The target is the phosphohistidine phosphatase SixA from Actinomycetes.

Target sequence: MSTSDPDSRLLLVMRHGKAESNAARIDRERRLTDRGRSQAQLVGEYLRSQGVKLARVLVSDAARTRETWEHVAAQMPGLDAEVTFHEEIYAGGPSEVLELLHGSEDRHPVVMVVGHEPTVASLVARLADEESDAGSIAQARIGLPTGAMGVLSGALDDWRELREGSLTLHTIVRP

Starting nanobody, numbered sequentially along the chain: DVQLQASGGGSVQAGGSLRLSCVASQNIRQLINMGWYRQVPGSQRERVALIDPRRITYAGSVEGRFTISRDNAKNSIYLQMNNLKPEDSAVYYCRARYLSPYWGQGTQVTVSS

Backbone model:
Amino acid sequence: MSTSDPDSRLLLVMRHGKAESNAARIDRERRLTDRGRSQAQLVGEYLRSQGVKLARVLVSDAARTRETWEHVAAQMPGLDAEVTFHEEIYAGGPSEVLELLHGSEDRHPVVMVVGHEPTVASLVARLADEESDAGSIAQARIGLPTGAMGVLSGALDDWRELREGSLTLHTIVRP
Amino acid sequence: DVQLQASGGGSVQAGGSLRLSCVASQNIRQLINMGWYRQVPGSQRERVALIDPRRITYAGSVEGRFTISRDNAKNSIYLQMNNLKPEDSAVYYCRARYLSPYWGQGTQVTVSS
Repeated sequence: MSTSDPDSRLLLVMRHGKAESNAARIDRERRLTDRGRSQAQLVGEYLRSQGVKLARVLVSDAARTRETWEHVAAQMPGLDAEVTFHEEIYAGGPSEVLELLHGSEDRHPVVMVVGHEPTVASLVARLADEESDAGSIAQARIGLPTGAMGVLSGALDDWRELREGSLTLHTIVRP
Repeated sequence: DVQLQASGGGSVQAGGSLRLSCVASQNIRQLINMGWYRQVPGSQRERVALIDPRRITYAGSVEGRFTISRDNAKNSIYLQMNNLKPEDSAVYYCRARYLSPYWGQGTQVTVSS
């Protein structure tokens, strides 16, 4: 049963699923492979199985990240999240994503980002505190595999407190 | 699923103390947080105290009087409630969270004026 009383804020940071290799095409328009779609479906199934109630979802404005989100969302009937698409996640770095996250409000206790390497790994590693899982930190410093999702949380009073070392990285989920 | 067993409720005179205990069936190091909530009939359940790896937070109405603590070896959290007031009377619930919350059964706390 969901609670109306928010606790630790939860941040989920996902790299898009495996995308087709297409050096001759426009990068923004690269689509997922069959494996990439399956990875996204598995993440969605995981979130559903864990009872996650997404409140805000920030998706990069590229075909592969939009498609990743579509397949995650398809596994989560009854989803009632504010989903928005952002050029800054495609074209920018971790600082741009952090700025978007600072726009999150108290009604957003669970926020998800769907983005790209190296930005998502850099963001995860930057936010992780000293209480974080050491293996997950090591993985983030190497990079996130396609479809992988970092799970971070912290007892923030306000999303604007989100900064370097402000969250605990609990695990990186790999589909 | 995380199963939680709360205990330690009871009746006490105003100004008195009680200590609540909550034992988890699983390793609490793997949880995002744990906490205590309370509910008076006809009202919403309210957070009293929350403990996670970095931070302890309290409701303003109990700060300075209540102390949450954690014992990883015993898979337990505790709520030490000092200087109790009649307004603290409620059913107290233990809560554990990974990605979603799990609740224990409540334990009644009654404070007489």

All structures and binding effects described here come from computation rather than experiment.

In step 1, the variant with arginine in place of Ser100 in CDR3 is predicted to bind less tightly than the parent sequence. The serine hydrogen-bonds to the backbone of target Gln50 and packs against target Gly51. The larger arginine may not fit this arrangement, although the variant has no reliable pose to confirm it. Ser100 stays.

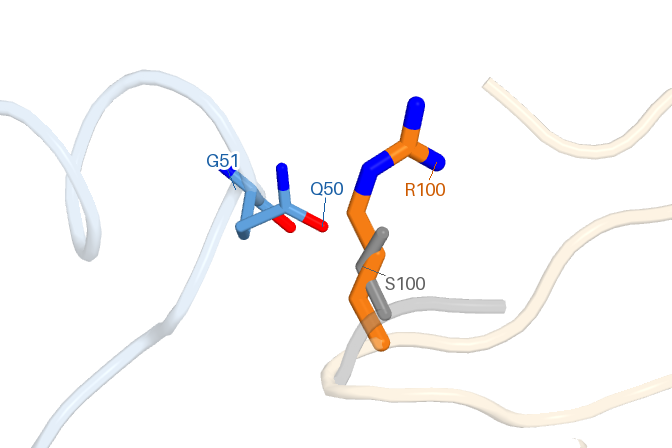
Arginine in place of Ser100 near target Gln50 and Gly51, with the old side chain gray, the new one orange and target residues blue. Only one of the repeated predictions is pictured each time, with dashes for its possible hydrogen bonds; only those that persist from model to model count as bonds in the text.

Step 2 combines phenylalanine in place of Leu31 in CDR1 with leucine in place of Tyr98 in CDR3, and together they help predicted binding. Leu31 has no stable contact, whereas Phe31 forms a backbone hydrogen bond to target His170. Tyr98 grazes target Tyr46, Gln50 and Thr171; Leu98 grazes only Tyr46.

The pose also shifts. Binder Asn27 gains a hydrogen bond to target Asp133, and binder Arg29 gains a salt bridge and a hydrogen bond with target Glu131. Binder Asn33 and Arg97 lose hydrogen bonds to target Ser8, and binder Arg95 loses its salt bridge to target Asp7. Neither change can be credited alone, and both enter the parent sequence.

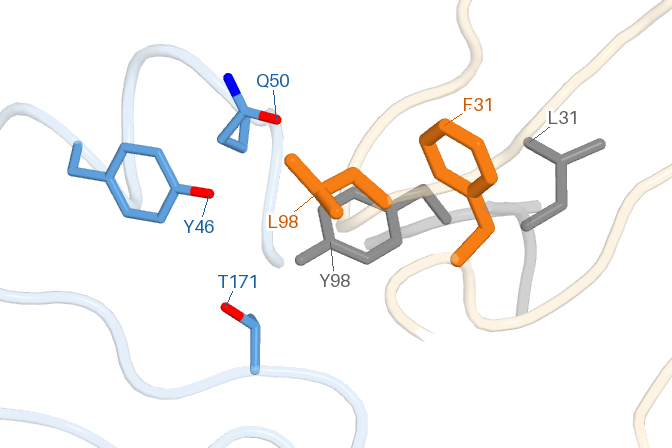
Phenylalanine in place of Leu31 and leucine in place of Tyr98, with target Tyr46, Gln50 and Thr171.

In step 3, asparagine in place of Arg97 in CDR3 is strongly detrimental to modelled binding. The arginine only brushes target Asp5, the asparagine holds no contact, and the pose moves. So small a lost contact does not explain so large an effect, though attraction to the target's acidic N-terminal segment may contribute. Arg97 is retained.

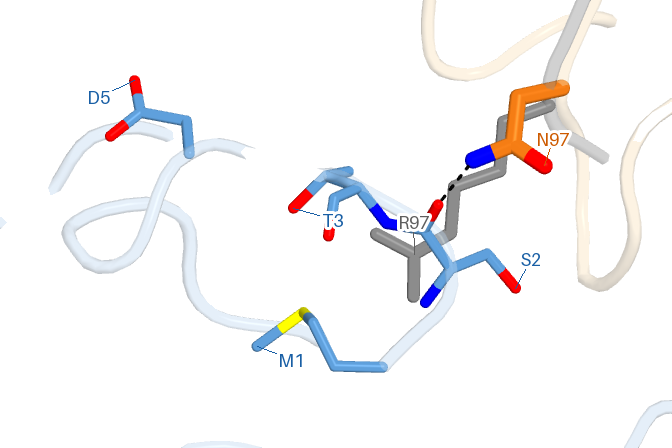
Asparagine in place of Arg97, with target Met1, Ser2, Thr3 and Asp5.

For step 4, the model suggests that threonine in place of Arg95 in CDR3 leaves affinity about where it was. A marginal contact with target Asp5 disappears. Binder Gln30 gains a hydrogen bond to target Asp133 and binder Leu98 packs against target Val151 and Thr171, while binder Arg29 and Pro53 lose packing on target Asp133 and Thr168, respectively. These gains and losses may cancel, and the change is not adopted.

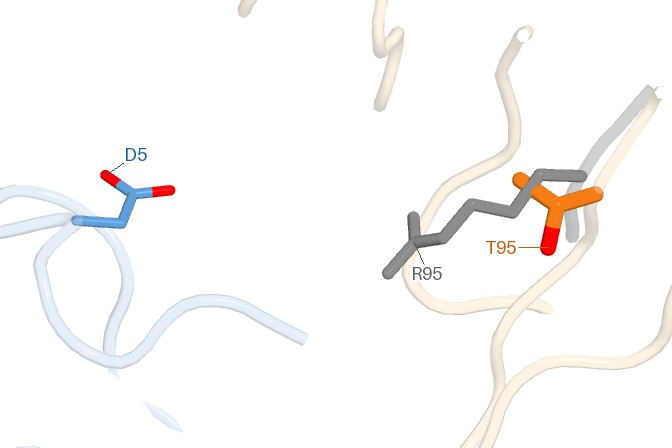
Threonine in place of Arg95, with target Asp5.

With leucine in place of Ile32 in CDR1, step 5 yields a binder expected to bind worse. Isoleucine packs against target Ser153 and His170; leucine keeps His170 but trades Ser153 for target Leu10. Both side chains are hydrophobic and equal in size, so this strand surface probably prefers the β-branched shape. Ile32 remains.

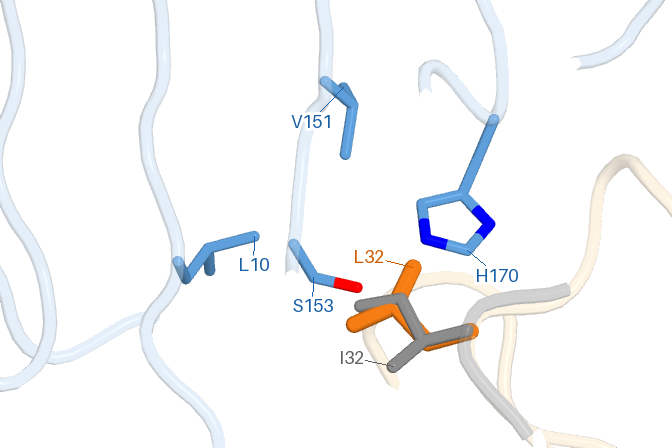
Leucine in place of Ile32, with target Leu10, Val151, Ser153 and His170.

The step 6 variant, with histidine in place of Arg29 in CDR1, underperforms the parent sequence in predicted binding. Arginine packs against target Glu131, forms a salt bridge with it and hydrogen-bonds to its backbone. The shorter, mostly uncharged histidine loses all of this, keeping only the packing on target Asp133 and the backbone hydrogen bond to target His170. Losing Glu131 is the likely cost, and Arg29 is kept.

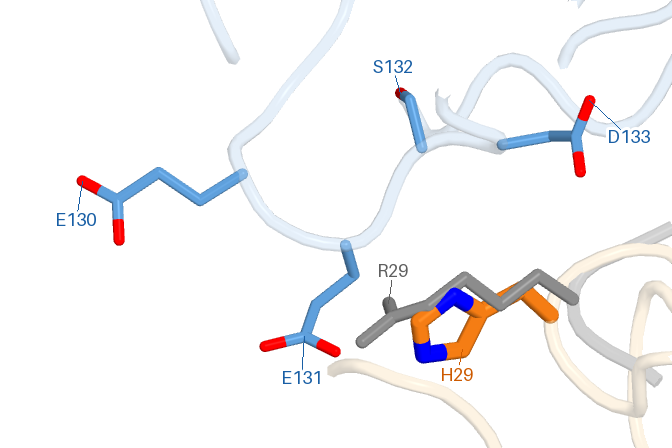
Histidine in place of Arg29, with the target loop from Glu130 to Asp133.

In step 7, the variant with asparagine in place of Arg54 in CDR2 is computed to bind about as tightly as the parent sequence. Arginine packs and forms a salt bridge with target Asp129, and hydrogen-bonds to the backbone of target Gly165. Asparagine offers just a hydrogen bond to Asp129, which suggests that the charge pair contributes little. The parent sequence is unchanged.

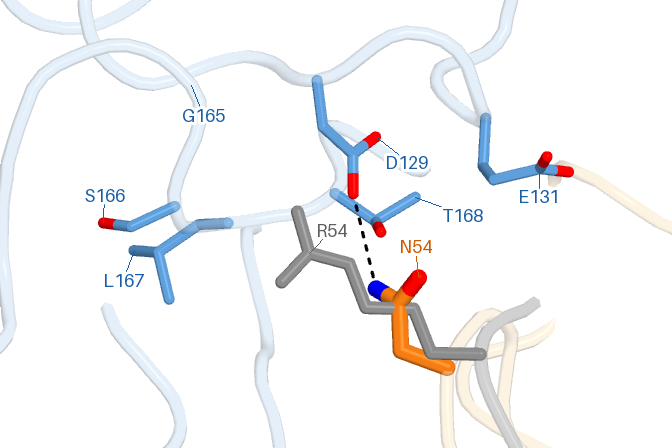
Asparagine in place of Arg54, with target Asp129, Glu131 and Gly165 to Thr168.

Step 8 puts histidine in place of Gln30 in CDR1, which hurts predicted binding. Glutamine packs against target Asp133, and histidine keeps that contact while adding target Thr171. The contacts offer no explanation for the decline. Gln30 stays.

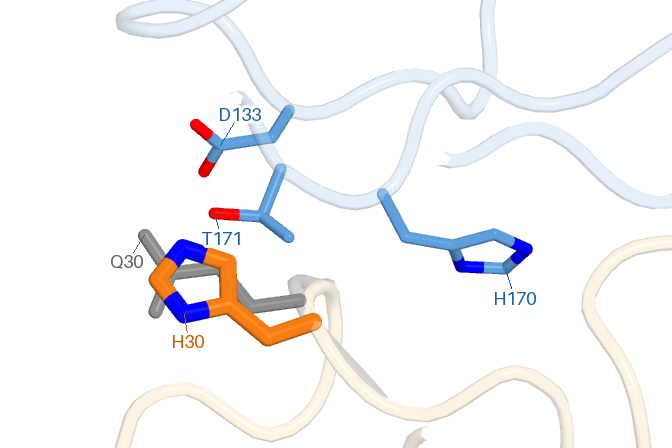
Histidine in place of Gln30, with target Asp133, His170 and Thr171.

In step 9, glutamate in place of Arg54 is roughly neutral for modelled binding. The salt bridge to target Asp129 gives way to a close pair of negative charges, and the bond to target Gly165 is lost. Glutamate instead packs against target Ala155 and hydrogen-bonds to its backbone, which may compensate. Position 54 thus appears to tolerate positive, neutral and negative polar side chains. Arg54 is retained.

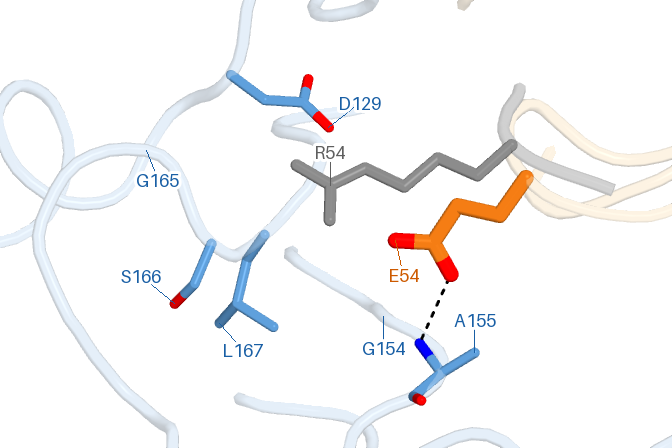
Glutamate in place of Arg54, with target Asp129, Gly154, Ala155 and Gly165.

For step 10, the model suggests that tryptophan in place of Arg97 leaves affinity lower than before. The light contact with target Asp5 vanishes, binder Pro53 stops packing on target Thr168, and binder Ser100 loses a backbone hydrogen bond to target Gln50. Since neither a small amide nor a large ring substitutes for arginine, its charge or its support of the CDR3 conformation may matter. Arg97 remains.

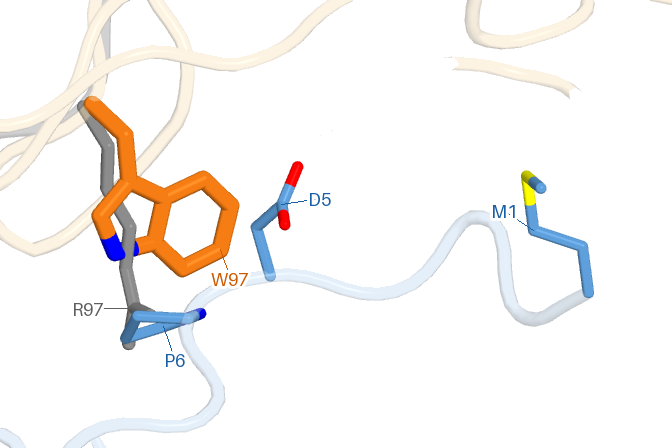
Tryptophan in place of Arg97, with target Met1, Asp5 and Pro6.

With glutamine in place of Arg29 in step 11, the nanobody is expected to bind about as well as before. The salt bridge and packing with target Glu131 are lost, as is the backbone bond to target His170. Glutamine still packs on target Asp133 and, unlike histidine, preserves the hydrogen bond to the Glu131 backbone. That bond therefore seems more important than the charge. The change is not carried forward.

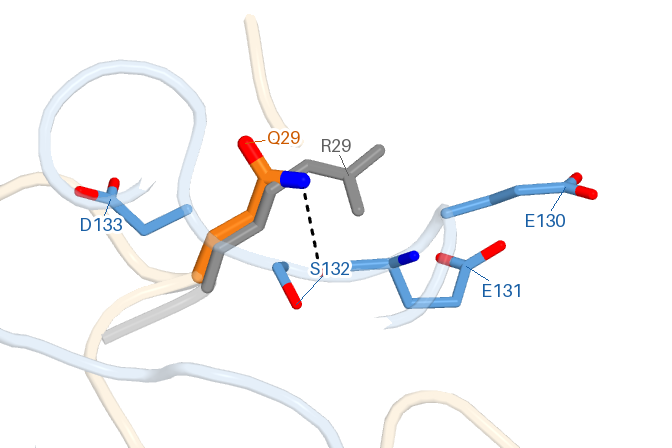
Glutamine in place of Arg29, with the target loop from Glu130 to Asp133.

The step 12 variant, with aspartate in place of Asn27 in CDR1, falls far below the parent sequence in predicted binding. Asparagine hydrogen-bonds to target Asp133, whereas aspartate brings a like charge beside it. Binder Arg29 also loses its hydrogen bond and salt bridge to target Glu131 and its packing on Asp133. Repulsion plausibly loosens CDR1 from this acidic loop, and a new salt bridge from binder Arg55 to target Asp7 does not make up for it. Asn27 is kept.

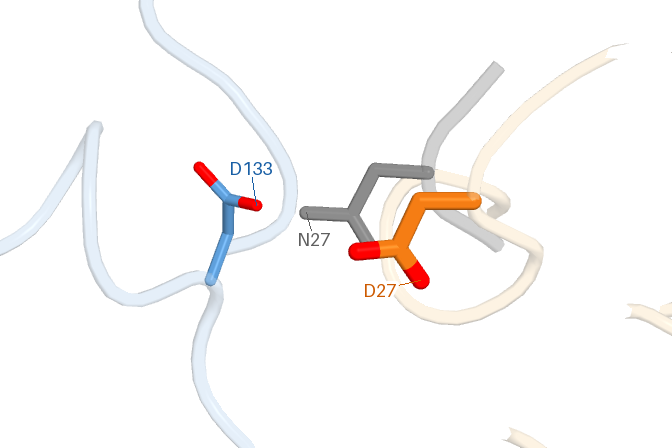
Aspartate in place of Asn27, with target Asp133.

In step 13, the variant with tyrosine in place of Asn33 in CDR1 is computed to bind less tightly than the parent sequence. Asparagine only skims target Asp5, while tyrosine hydrogen-bonds to it and packs against both it and target Pro6. These added contacts do not account for the result. Asn33 stays.

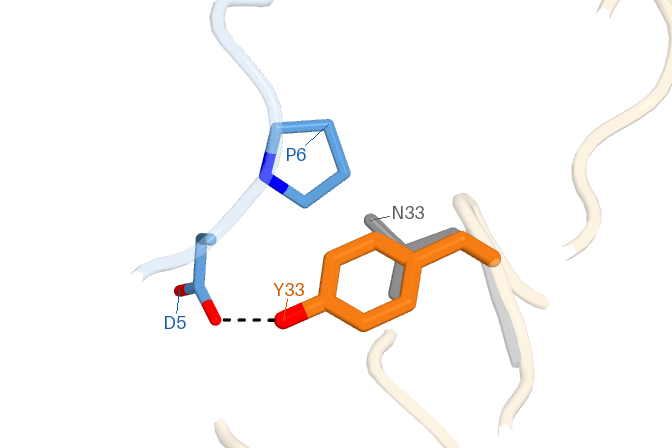
Tyrosine in place of Asn33, with target Asp5 and Pro6.

Step 14 places serine at the position of Leu99 in CDR3, and predicted binding suffers greatly. Leucine packs among target Leu10, Tyr46, Gln50 and Val52, a largely hydrophobic pocket between a helix and a strand. No dependable pose emerges with serine, which is presumably too small and polar to anchor the loop there. Leu99 is retained.

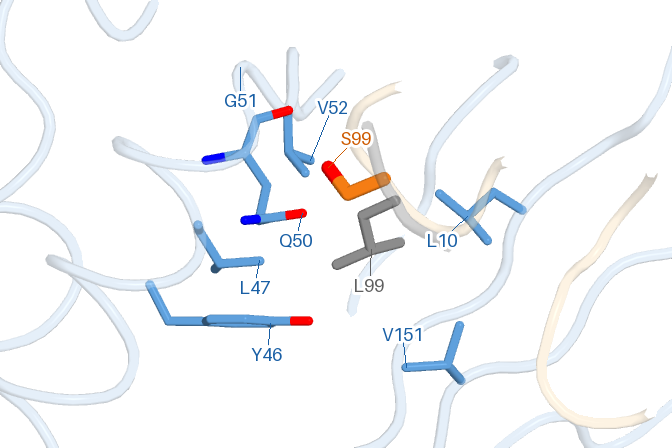
Serine in place of Leu99, laid onto the parent's pose, with target Leu10, Tyr46, Gln50 and Val52.

In step 15, arginine in place of Ser100 is beneficial to modelled binding. Both residues pack against target Gln50 and bond to it through their backbone, and arginine lacks a further hydrogen bond that serine makes, so the contacts leave the gain unexplained. The same change is unfavorable in step 1, before Phe31 and Leu98 are present; the shifted pose may accommodate it better. Arg100 joins the parent sequence.

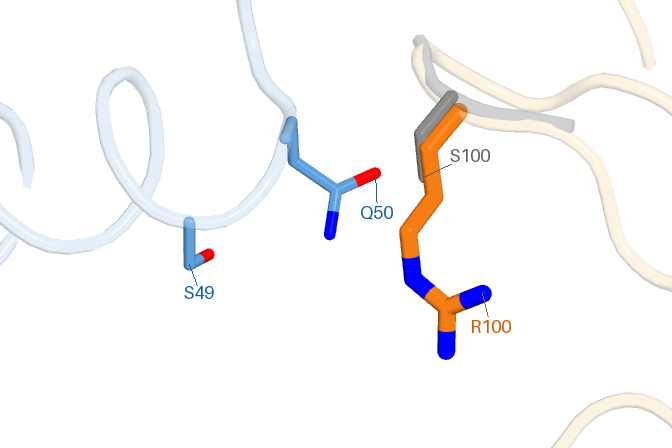
Arginine in place of Ser100, with target Ser49 and Gln50.

For step 16, the model suggests that phenylalanine in place of Leu99 leaves affinity higher than before. The ring keeps the contacts with target Leu10, Tyr46, Gln50 and Val52 and also reaches target Leu12 and Val151. Binder Ile32 gains packing on target Leu10, and binder Leu98 on target His170. Together with the serine result, this suggests a pocket that rewards fuller hydrophobic filling. Phe99 is adopted.

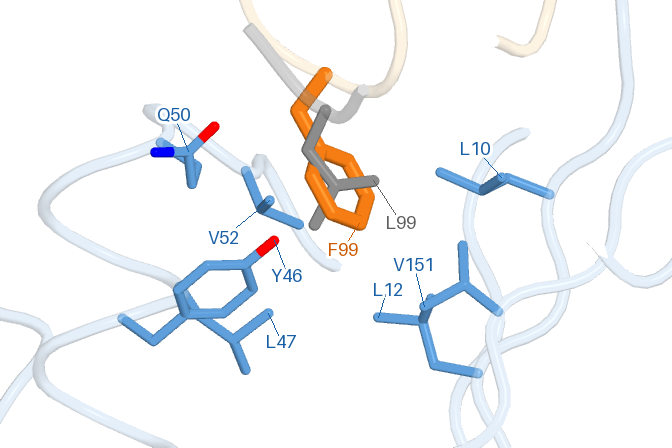
Phenylalanine in place of Leu99, with target Leu10, Leu12, Tyr46, Gln50, Val52 and Val151.

The best design overall carries Phe31, Leu98, Phe99 and Arg100. It is predicted to bind far better than the starting nanobody, and its interface is modelled with confidence.

Final sequence: DVQLQASGGGSVQAGGSLRLSCVASQNIRQFINMGWYRQVPGSQRERVALIDPRRITYAGSVEGRFTISRDNAKNSIYLQMNNLKPEDSAVYYCRARLFRPYWGQGTQVTVSS

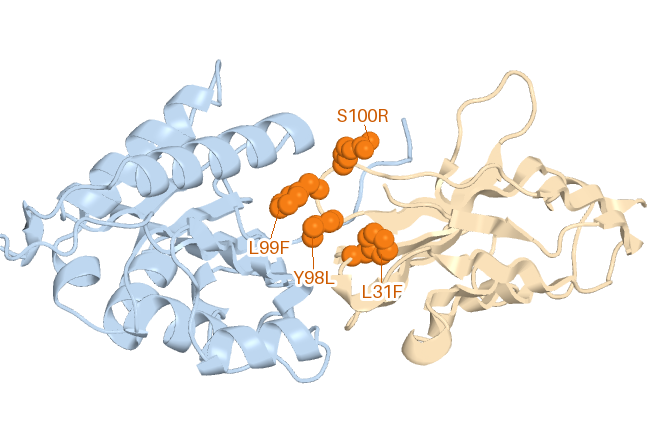
The whole final complex, with the target pale blue, the binder pale orange and the side chains that differ from the start as orange spheres.

Against SixA, the predictions favor a large hydrophobic side chain at binder position 99, with phenylalanine the best of those tried, in the pocket of target Leu10, Leu12, Tyr46, Gln50, Val52 and Val151. On the adjacent strand surface they favor isoleucine at binder position 32, with Phe31 and Leu98, supported only as a pair, contacting target His170. The acidic target loop appears to want hydrogen-bond donors: asparagine at binder position 27 for Asp133, and arginine or glutamine at 29 for the Glu131 backbone. Arginine is preferred at binder position 97, which forms a salt bridge to target Asp5 in the final model. Binder positions 54 and 95 look more tolerant, and the benefit of arginine at 100 depends on the surrounding sequence.

The predictions argue most strongly against a negative charge at binder position 27, a small polar residue at 99 and asparagine at 97. They also disfavor histidine at 29 or 30, leucine at 32, tyrosine at 33 and tryptophan at 97; at positions 30 and 33, extra contacts come with weaker computed binding.